Q: Which surface of the target does this binder cover?

A: The target is a MarR family transcriptional regulator, and the small helical binder lies mainly along one of its helices. That surface runs from small side chains, past a methionine, to a cluster of charged and polar residues, with loop threonines nearby. All the structures and binding effects described here, however plausible, are computed rather than measured.

Q: The target sequence is: MQTTEFAKIWSRMAKDYKVHMEQRLAPSLTEAQLTVLEVLNEYGRMKPSQLIPYLATTPAAVTMLLDRMERNRLVTRFRDVKDRRIVWIVISDQGREEAERGLQIRDDFLGSALNRISQHNQNLLVYLLGKITTKTKPSASASEAKGVKEQIERAE

The starting binder sequence is: SEDEEIMKLVEGMSEKQKDEFFELFEKIQNEAGEKIEGESDAEKKQEIKEAIVDQFVKEHPDGQKYKKLATVLANN

Co-folded model of the target and the binder:
């Protein structure tokens, strides 16, 4: 079992990535804020509670994070038309610009790392990591979620 | 718990109190950022974050009350 070696490699890469991102996102953006922007950019409007699973922090910290992002015009809040208890978070135009900058910074790091191996092995690496990761990030689409439900129902 | 304490504090803040909190925090953070530009040492970065929080506590009339909020914000 390769758990000891995997943990060492993963920890080193994760630390290098975190340092790279923090250094280059500052001062206008944090990695947590970039995560919020990317999730909103990918999935559209979301409730604050839906953002918590994507962030490695507490609900109170998420509340403060979103308040800061709204003040800095990275996101916008509005109440649902049909249920005023629901508050939606939406990415702004400025938020989209910052997400694009953050994506480029991430691509610089990951691109230089992945270019050390062939395209075939890059594809295999991403596939295998996808197989072993938990399903804590949301499905990319409703069709993907529906497919998982149909598979479960057939097995029963 | 600490998260529940922080949440209650945020829920008790008016929009004006939030605006004043963020305006001061960001002023202090931006001033500190000019001093740490180019700094890659994680330990030194952490010391600067702590200094930001300490300065916020000194300058805000309710600084000690909001210290935990400032700490959360400096780390996120």
């Amino acid at each position: 079992m390769q758990t000891t070696e995997f943990a060492k490699i993963w920890s080193r890469m994760a630390k290098d990535y975190k340092v790279h991102m923090e250094q280059r996102l500052a001062p206008s953006l944090t990695e947590a804020q970039l995560t919020v922007l990317e999730v909103l950019n990918e999935y559209g409007r979301m409730k604050p509670s839906q953002l918590i699973p994507y962030l490695a922090t507490t609900p109170a910290a998420v509340t403060m994070l979103l308040d800061r992002m709204e003040r800095n015009r990275l996101v916008t809040r509005f109440r649902d038309v049909k249920d005023r208890r629901i508050v939606w978070i939406v990415i702004s135009d400025q938020g989209r610009e910052e997400a694009e900058r953050g994506l480029q910074i991430r691509d610089d790091f990951l691109g230089s790392a992945l270019n050390r191996i062939s395209q075939h092995n890059q594809n295999l690496l991403v596939y295998l990591l996808g197989k072993i990761t938990t399903k804590t990030k949301p499905s990319a689409s409703a069709s993907e979620a529906k497919g998982v439900k149909e598979q479960i129902e057939r097995a029963e | 718990s600490e998260d529940e304490e922080i949440m209650k504090l945020v829920e008790g803040m008016s929009e004006k109190q939030k605006d004043e909190f963020f305006e001061l925090f960001e002023k202090i953070q931006n001033e500190a950022g000019e001093k740490i530009e180019g700094e890659s040492d994680a330990e030194k970065k952490q010391e600067i974050k702590e200094a930001i929080v300490d300065q916020f506590v000194k300058e805000h009339p309710d600084g000690q009350k909001y210290k935990k909020l400032a700490t959360v914000l400096a780390n996120n």

How do they fit together?

A: The binder's first helix meets the target around Thr58 and Ala60, its second faces target Asp67, Arg68, Arg71 and Asn72, and its fourth reaches target Ala61. Nonpolar side chains from these helices converge on target Met64. Each trial changes the running best, initially this design, and is compared with it.

Q: What happens in the first trial, when binder Lys18 changes to His?

A: Predicted affinity decreases, so Lys18 stays. This second-helix lysine forms a salt bridge with target Asp67, while the variant has no reliable placement. Histidine is shorter and mostly uncharged, so it probably cannot replace that pairing.

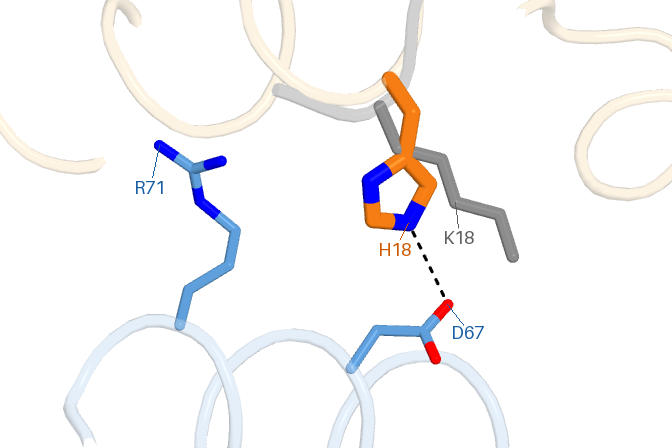
Binder Lys18 to His, with the old side chain in gray, the new one in orange, and target Asp67 and Arg71 in blue. The close-ups each come from a single predicted structure, whose polar contacts are dashed; only those that persist from model to model count as bonds in the text.

Q: And binder Met7 to Thr, in the first helix?

A: That ranks lower and is dropped. Methionine lies against target Pro59, Ala60 and Thr63. The variant's binding geometry is uncertain, but a short, branched threonine would plausibly cover less of this patch, and it is less suited to a helix.

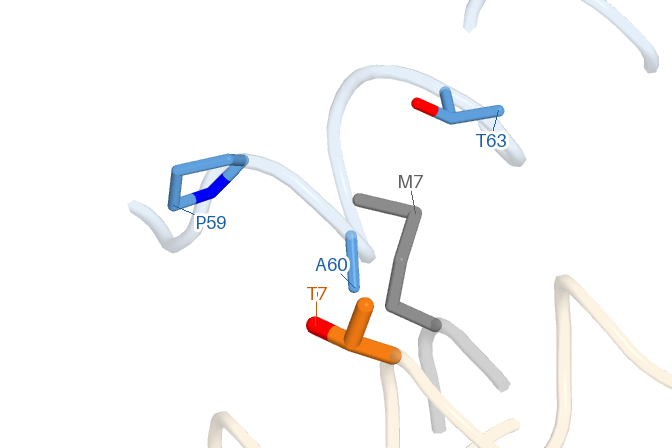
Binder Met7 to Thr, beside target Pro59, Ala60 and Thr63.

Q: How does binder Asp3 to Tyr fare?

A: It brings a large predicted loss. Early in the first helix, Asp3 hydrogen bonds to target Thr58 and the backbone of Ala60, and also rests against that alanine. Tyrosine yields no dependable pose, perhaps because its bulky ring cannot fit where a compact carboxylate accepts hydrogen bonds.

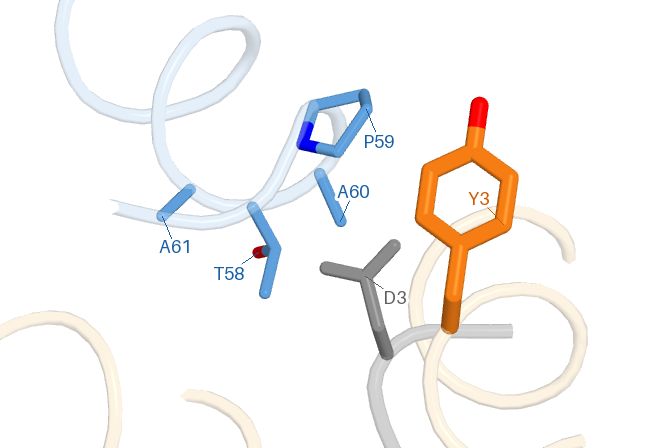
Binder Asp3 to Tyr, with target Thr58, Pro59, Ala60 and Ala61.

Q: What about Asn76 to Leu, at the binder's tail?

A: Predicted affinity is about the same, and Asn76 remains. The hydrogen bond to target Thr30 uses the binder's backbone and survives the change. Leucine adds nonpolar contact with target Ala61 and Leu65, but extra contact does not translate into a higher rank here.

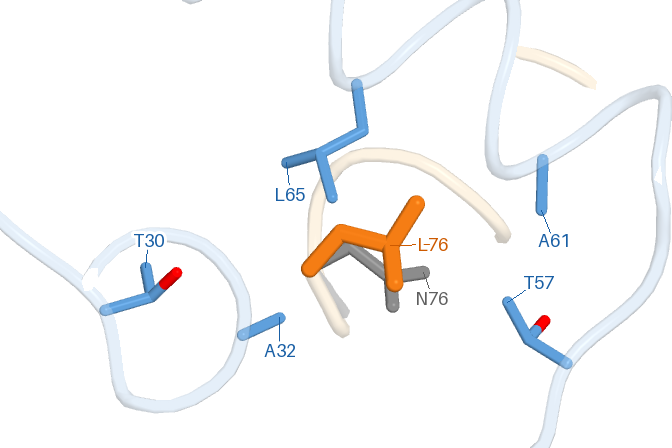
Binder Asn76 to Leu, among target Thr30, Ala32, Thr57, Ala61 and Leu65.

Q: What comes of binder Glu26 to Pro?

A: The variant is far less likely to bind, by the model. Glu26, in the second helix, makes a salt bridge with target Arg68 and a hydrogen bond with Asn72. Proline can supply neither and tends to disrupt helices; either effect could explain why no convincing complex emerges.

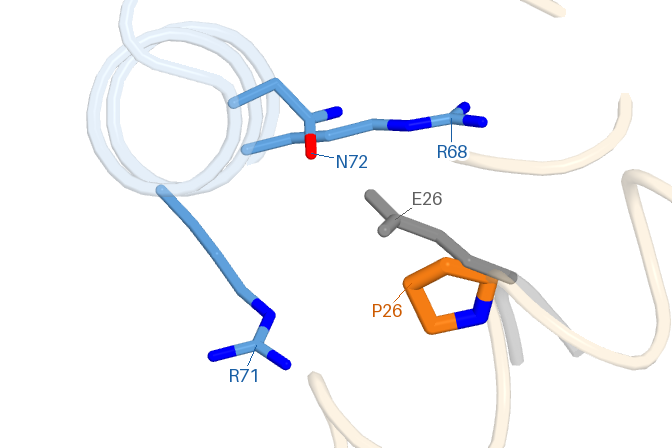
Binder Glu26 to Pro, overlaid on the earlier pose near target Arg68, Arg71 and Asn72.

Q: And binder Val72 to Leu, in the fourth helix?

A: Predicted affinity decreases sharply. Valine sits against target Ala61, whereas the leucine variant cannot be placed with confidence. Both side chains are nonpolar, which suggests a problem of shape: there may be little room for a longer one.

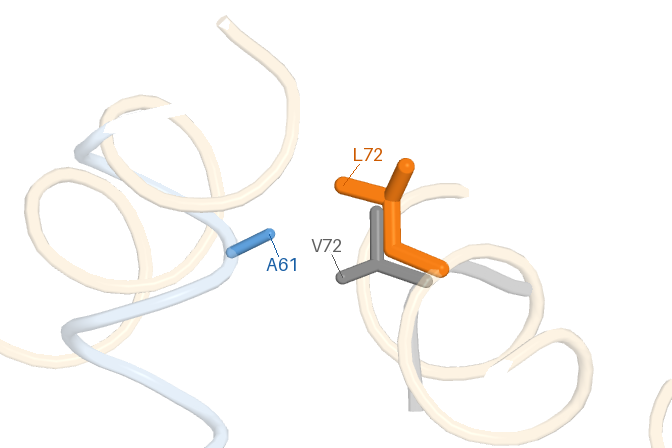
Binder Val72 to Leu, overlaid on the earlier pose beside target Ala61.

Q: In that same helix, what does Leu69 to Val do?

A: It ranks about level, so Leu69 is retained. Either residue contacts target Met64. Elsewhere, binder Glu15 gains a salt bridge with target Arg71, while binder Phe21 loses its contact with Met64. These shifts may offset each other.

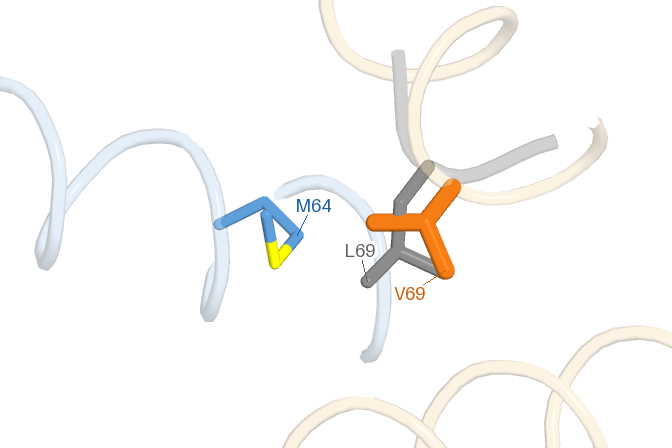
Binder Leu69 to Val, next to target Met64.

Q: How about binder Asp3 to Ile?

A: This ranks far lower, with no trustworthy pose. Isoleucine's side chain cannot make aspartate's hydrogen bonds to target Thr58 and the Ala60 backbone. Together with the tyrosine result, that suggests this site needs a small polar acceptor more than hydrophobic bulk.

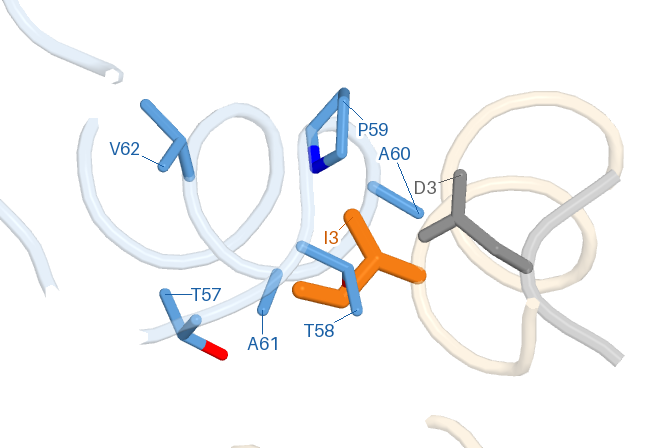
Binder Asp3 to Ile, overlaid on the earlier pose along target Thr57 through Val62.

Q: What is the outcome for binder Phe22 to Gln?

A: It is expected to reduce affinity. From the second helix, the phenylalanine ring lies across target Met64, Asp67, Arg68 and Arg71. Even charged residues have carbon stretches that a ring can cover. The variant's contacts are unresolved, but flexible, polar glutamine probably covers them less well.

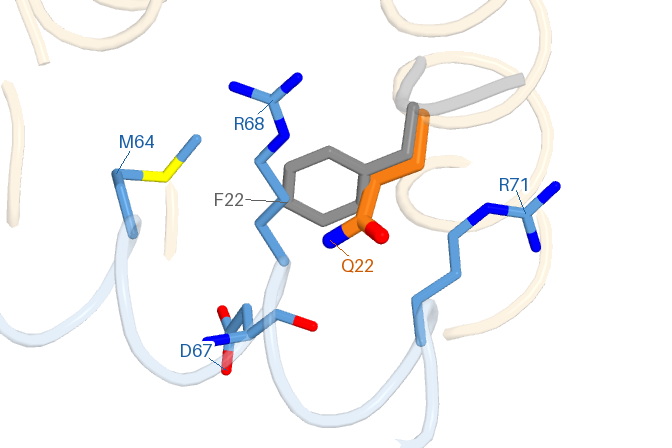
Binder Phe22 to Gln, overlaid on the earlier pose with target Met64, Asp67, Arg68 and Arg71.

Q: And binder Glu11 to Lys, in the first helix?

A: Predicted affinity increases, and Lys11 is carried forward in the running best. Neither residue keeps a consistent contact with the target, so the contacts do not explain the gain. Reversing the charge might alter longer-range electrostatics, but that is conjecture.

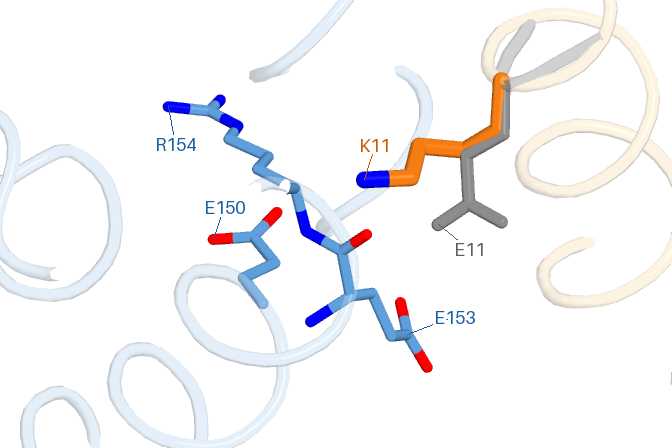
Binder Glu11 to Lys, with the old binder overlaid on the new pose and target Glu150, Glu153 and Arg154 drawn.

Q: What follows from binder Ser40 to Gln?

A: The ranking is essentially unchanged, and Ser40 stays. This loop serine only grazes target Lys15 and Val19, and glutamine similarly brushes Val19 and Gln23. Exchanging such marginal contacts seems to matter little.

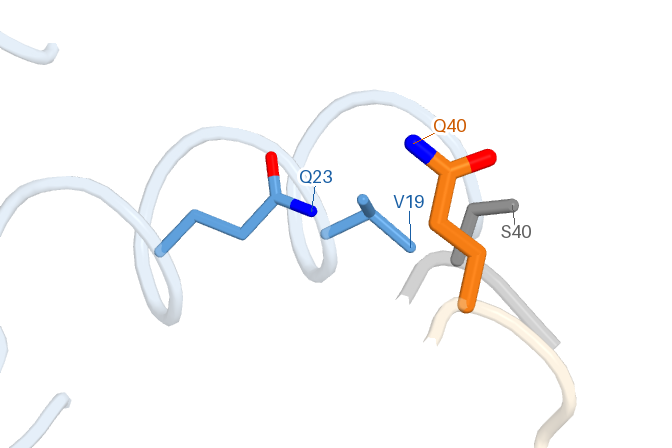
Binder Ser40 to Gln, near target Val19 and Gln23.

Q: How does binder Phe22 to Glu compare?

A: There is a large predicted loss. In the running best, the ring rests on target Asp67, Arg68 and Arg71; with glutamate, no clear binding arrangement appears. Nearby arginines might seem to invite an acid, but both replacements tried suggest that the ring's packing matters more. Repulsion from target Asp67 could add to the cost.

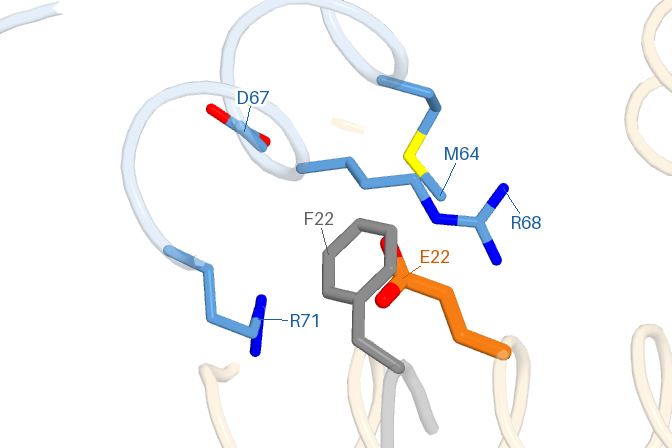
Binder Phe22 to Glu, facing target Met64, Asp67, Arg68 and Arg71.

Q: And binder Phe25 to Leu, in the second helix?

A: It ranks far lower, and its position on the target is uncertain. Phe25 makes only glancing contact with target Arg68, too little to explain the result. The ring may support the binder's own fold or hold neighboring side chains in place.

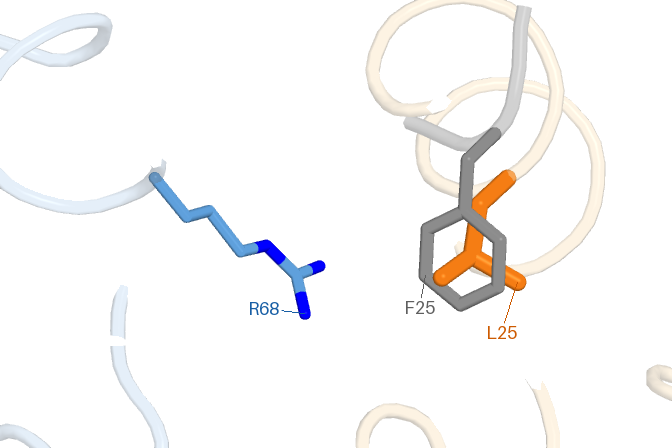
Binder Phe25 to Leu, beside target Arg68.

Q: What does binder Gly38 to Leu do?

A: Predicted affinity holds roughly steady, so Gly38 is kept. Either residue at this loop position just skims target Gln23. The added side chain apparently finds nothing substantial to lean on.

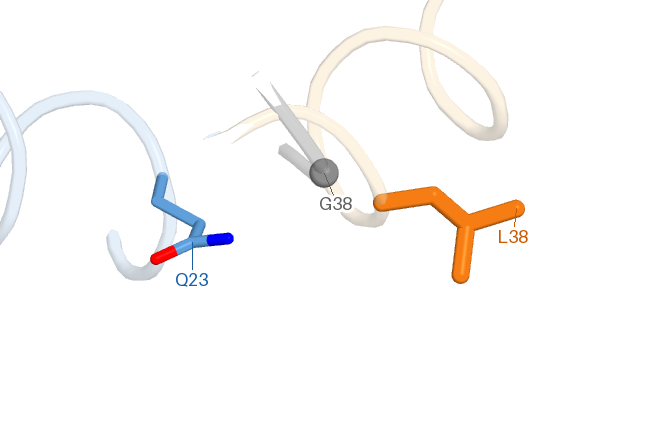
Binder Gly38 to Leu, near target Gln23.

Q: What about binder Val10 to Tyr, in the first helix?

A: That gives a large predicted gain, and Tyr10 joins Lys11 in the running best. Valine contacts only target Met64. Tyrosine spreads over target Thr63, Met64 and Asp67 and hydrogen bonds to Asp67. A ring with a polar tip seems well suited to this boundary between nonpolar and charged surface.

Salt bridges shift too: binder Lys18 loses its pairing with target Asp67, and binder Lys49 replaces Lys45 in pairing with target Glu22.

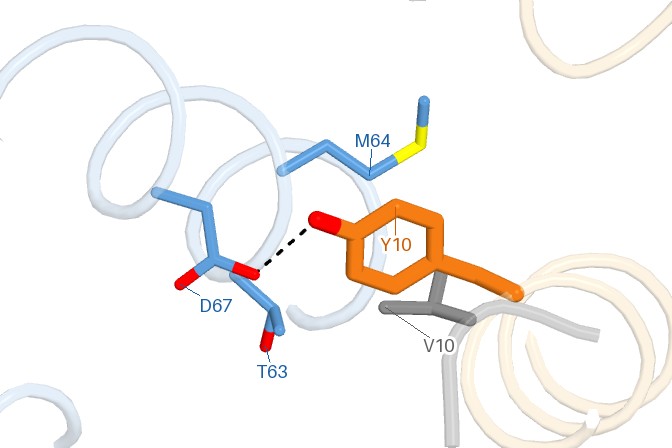
Binder Val10 to Tyr, with target Thr63, Met64 and Asp67.

Q: And binder Lys45 to Leu, in the third helix?

A: It is expected to enhance affinity and is carried forward. At this stage, lysine hydrogen bonds to the backbone of target Val19 and rests on Gln23. Leucine gives up that bond and nestles against both residues. Binder Glu39 also gains a salt bridge with target Arg24, and the backbone of binder Ser40 hydrogen bonds to target Gln23. A nonpolar side chain may fit better here and let the adjoining loop settle.

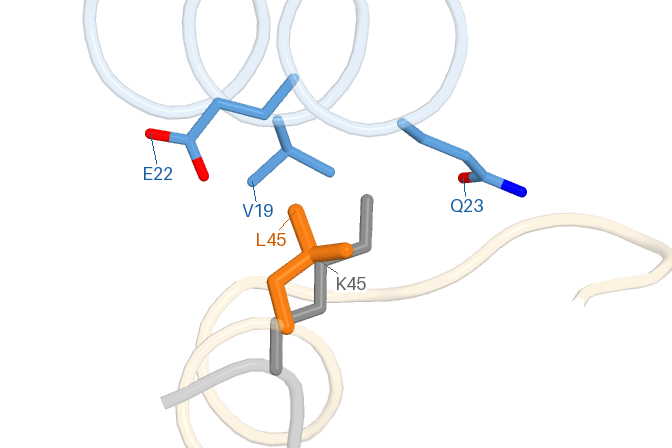
Binder Lys45 to Leu, alongside target Val19, Glu22 and Gln23.

Q: Which design ranks highest overall?

A: The one combining Val10 to Tyr, Glu11 to Lys and Lys45 to Leu. It ranks far above the start, and its interface is confidently predicted.

Its sequence is: SEDEEIMKLYKGMSEKQKDEFFELFEKIQNEAGEKIEGESDAEKLQEIKEAIVDQFVKEHPDGQKYKKLATVLANN

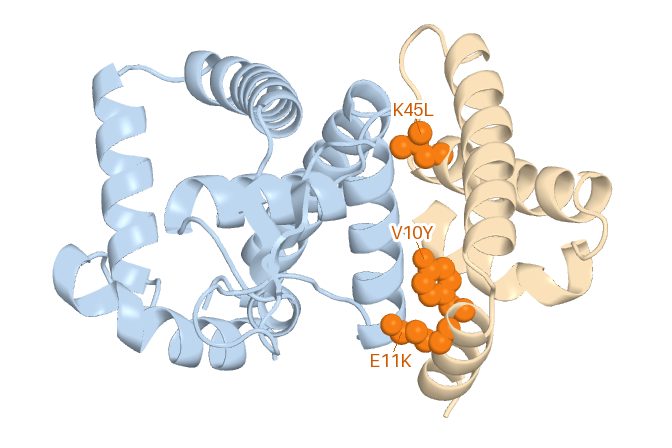
The whole final complex, with the target in pale blue, the binder in pale orange and the side chains that differ from the start as orange spheres.

Q: What does this target want from a binder?

A: The predictions favor nonpolar packing around target Ala60, Ala61 and Met64, bordered by well-placed polar groups. On the binder, that means a long side chain like Met7, a compact one like Val72, and aromatic rings at Tyr10 and Phe22, with the tyrosine also bonding to target Asp67. Binder Phe25 is favored too, possibly for structural support.

At the borders, they favor binder Asp3 bonding to target Thr58 and the Ala60 backbone, and binder Glu26 pairing with target Arg68 and Asn72. Binder Leu45 suits the patch at target Val19 and Gln23, at least with Tyr10 present. Binder Lys11 is preferred for unclear reasons, and Lys18 outranks histidine in the starting design. The substitutions tried at binder positions 38, 40, 69 and 76 make little difference.

The predictions argue against bulky or nonpolar replacements for binder Asp3, threonine at position 7, polar or acidic replacements for Phe22, proline at position 26, and even seemingly mild changes to leucine at Phe25 or Val72.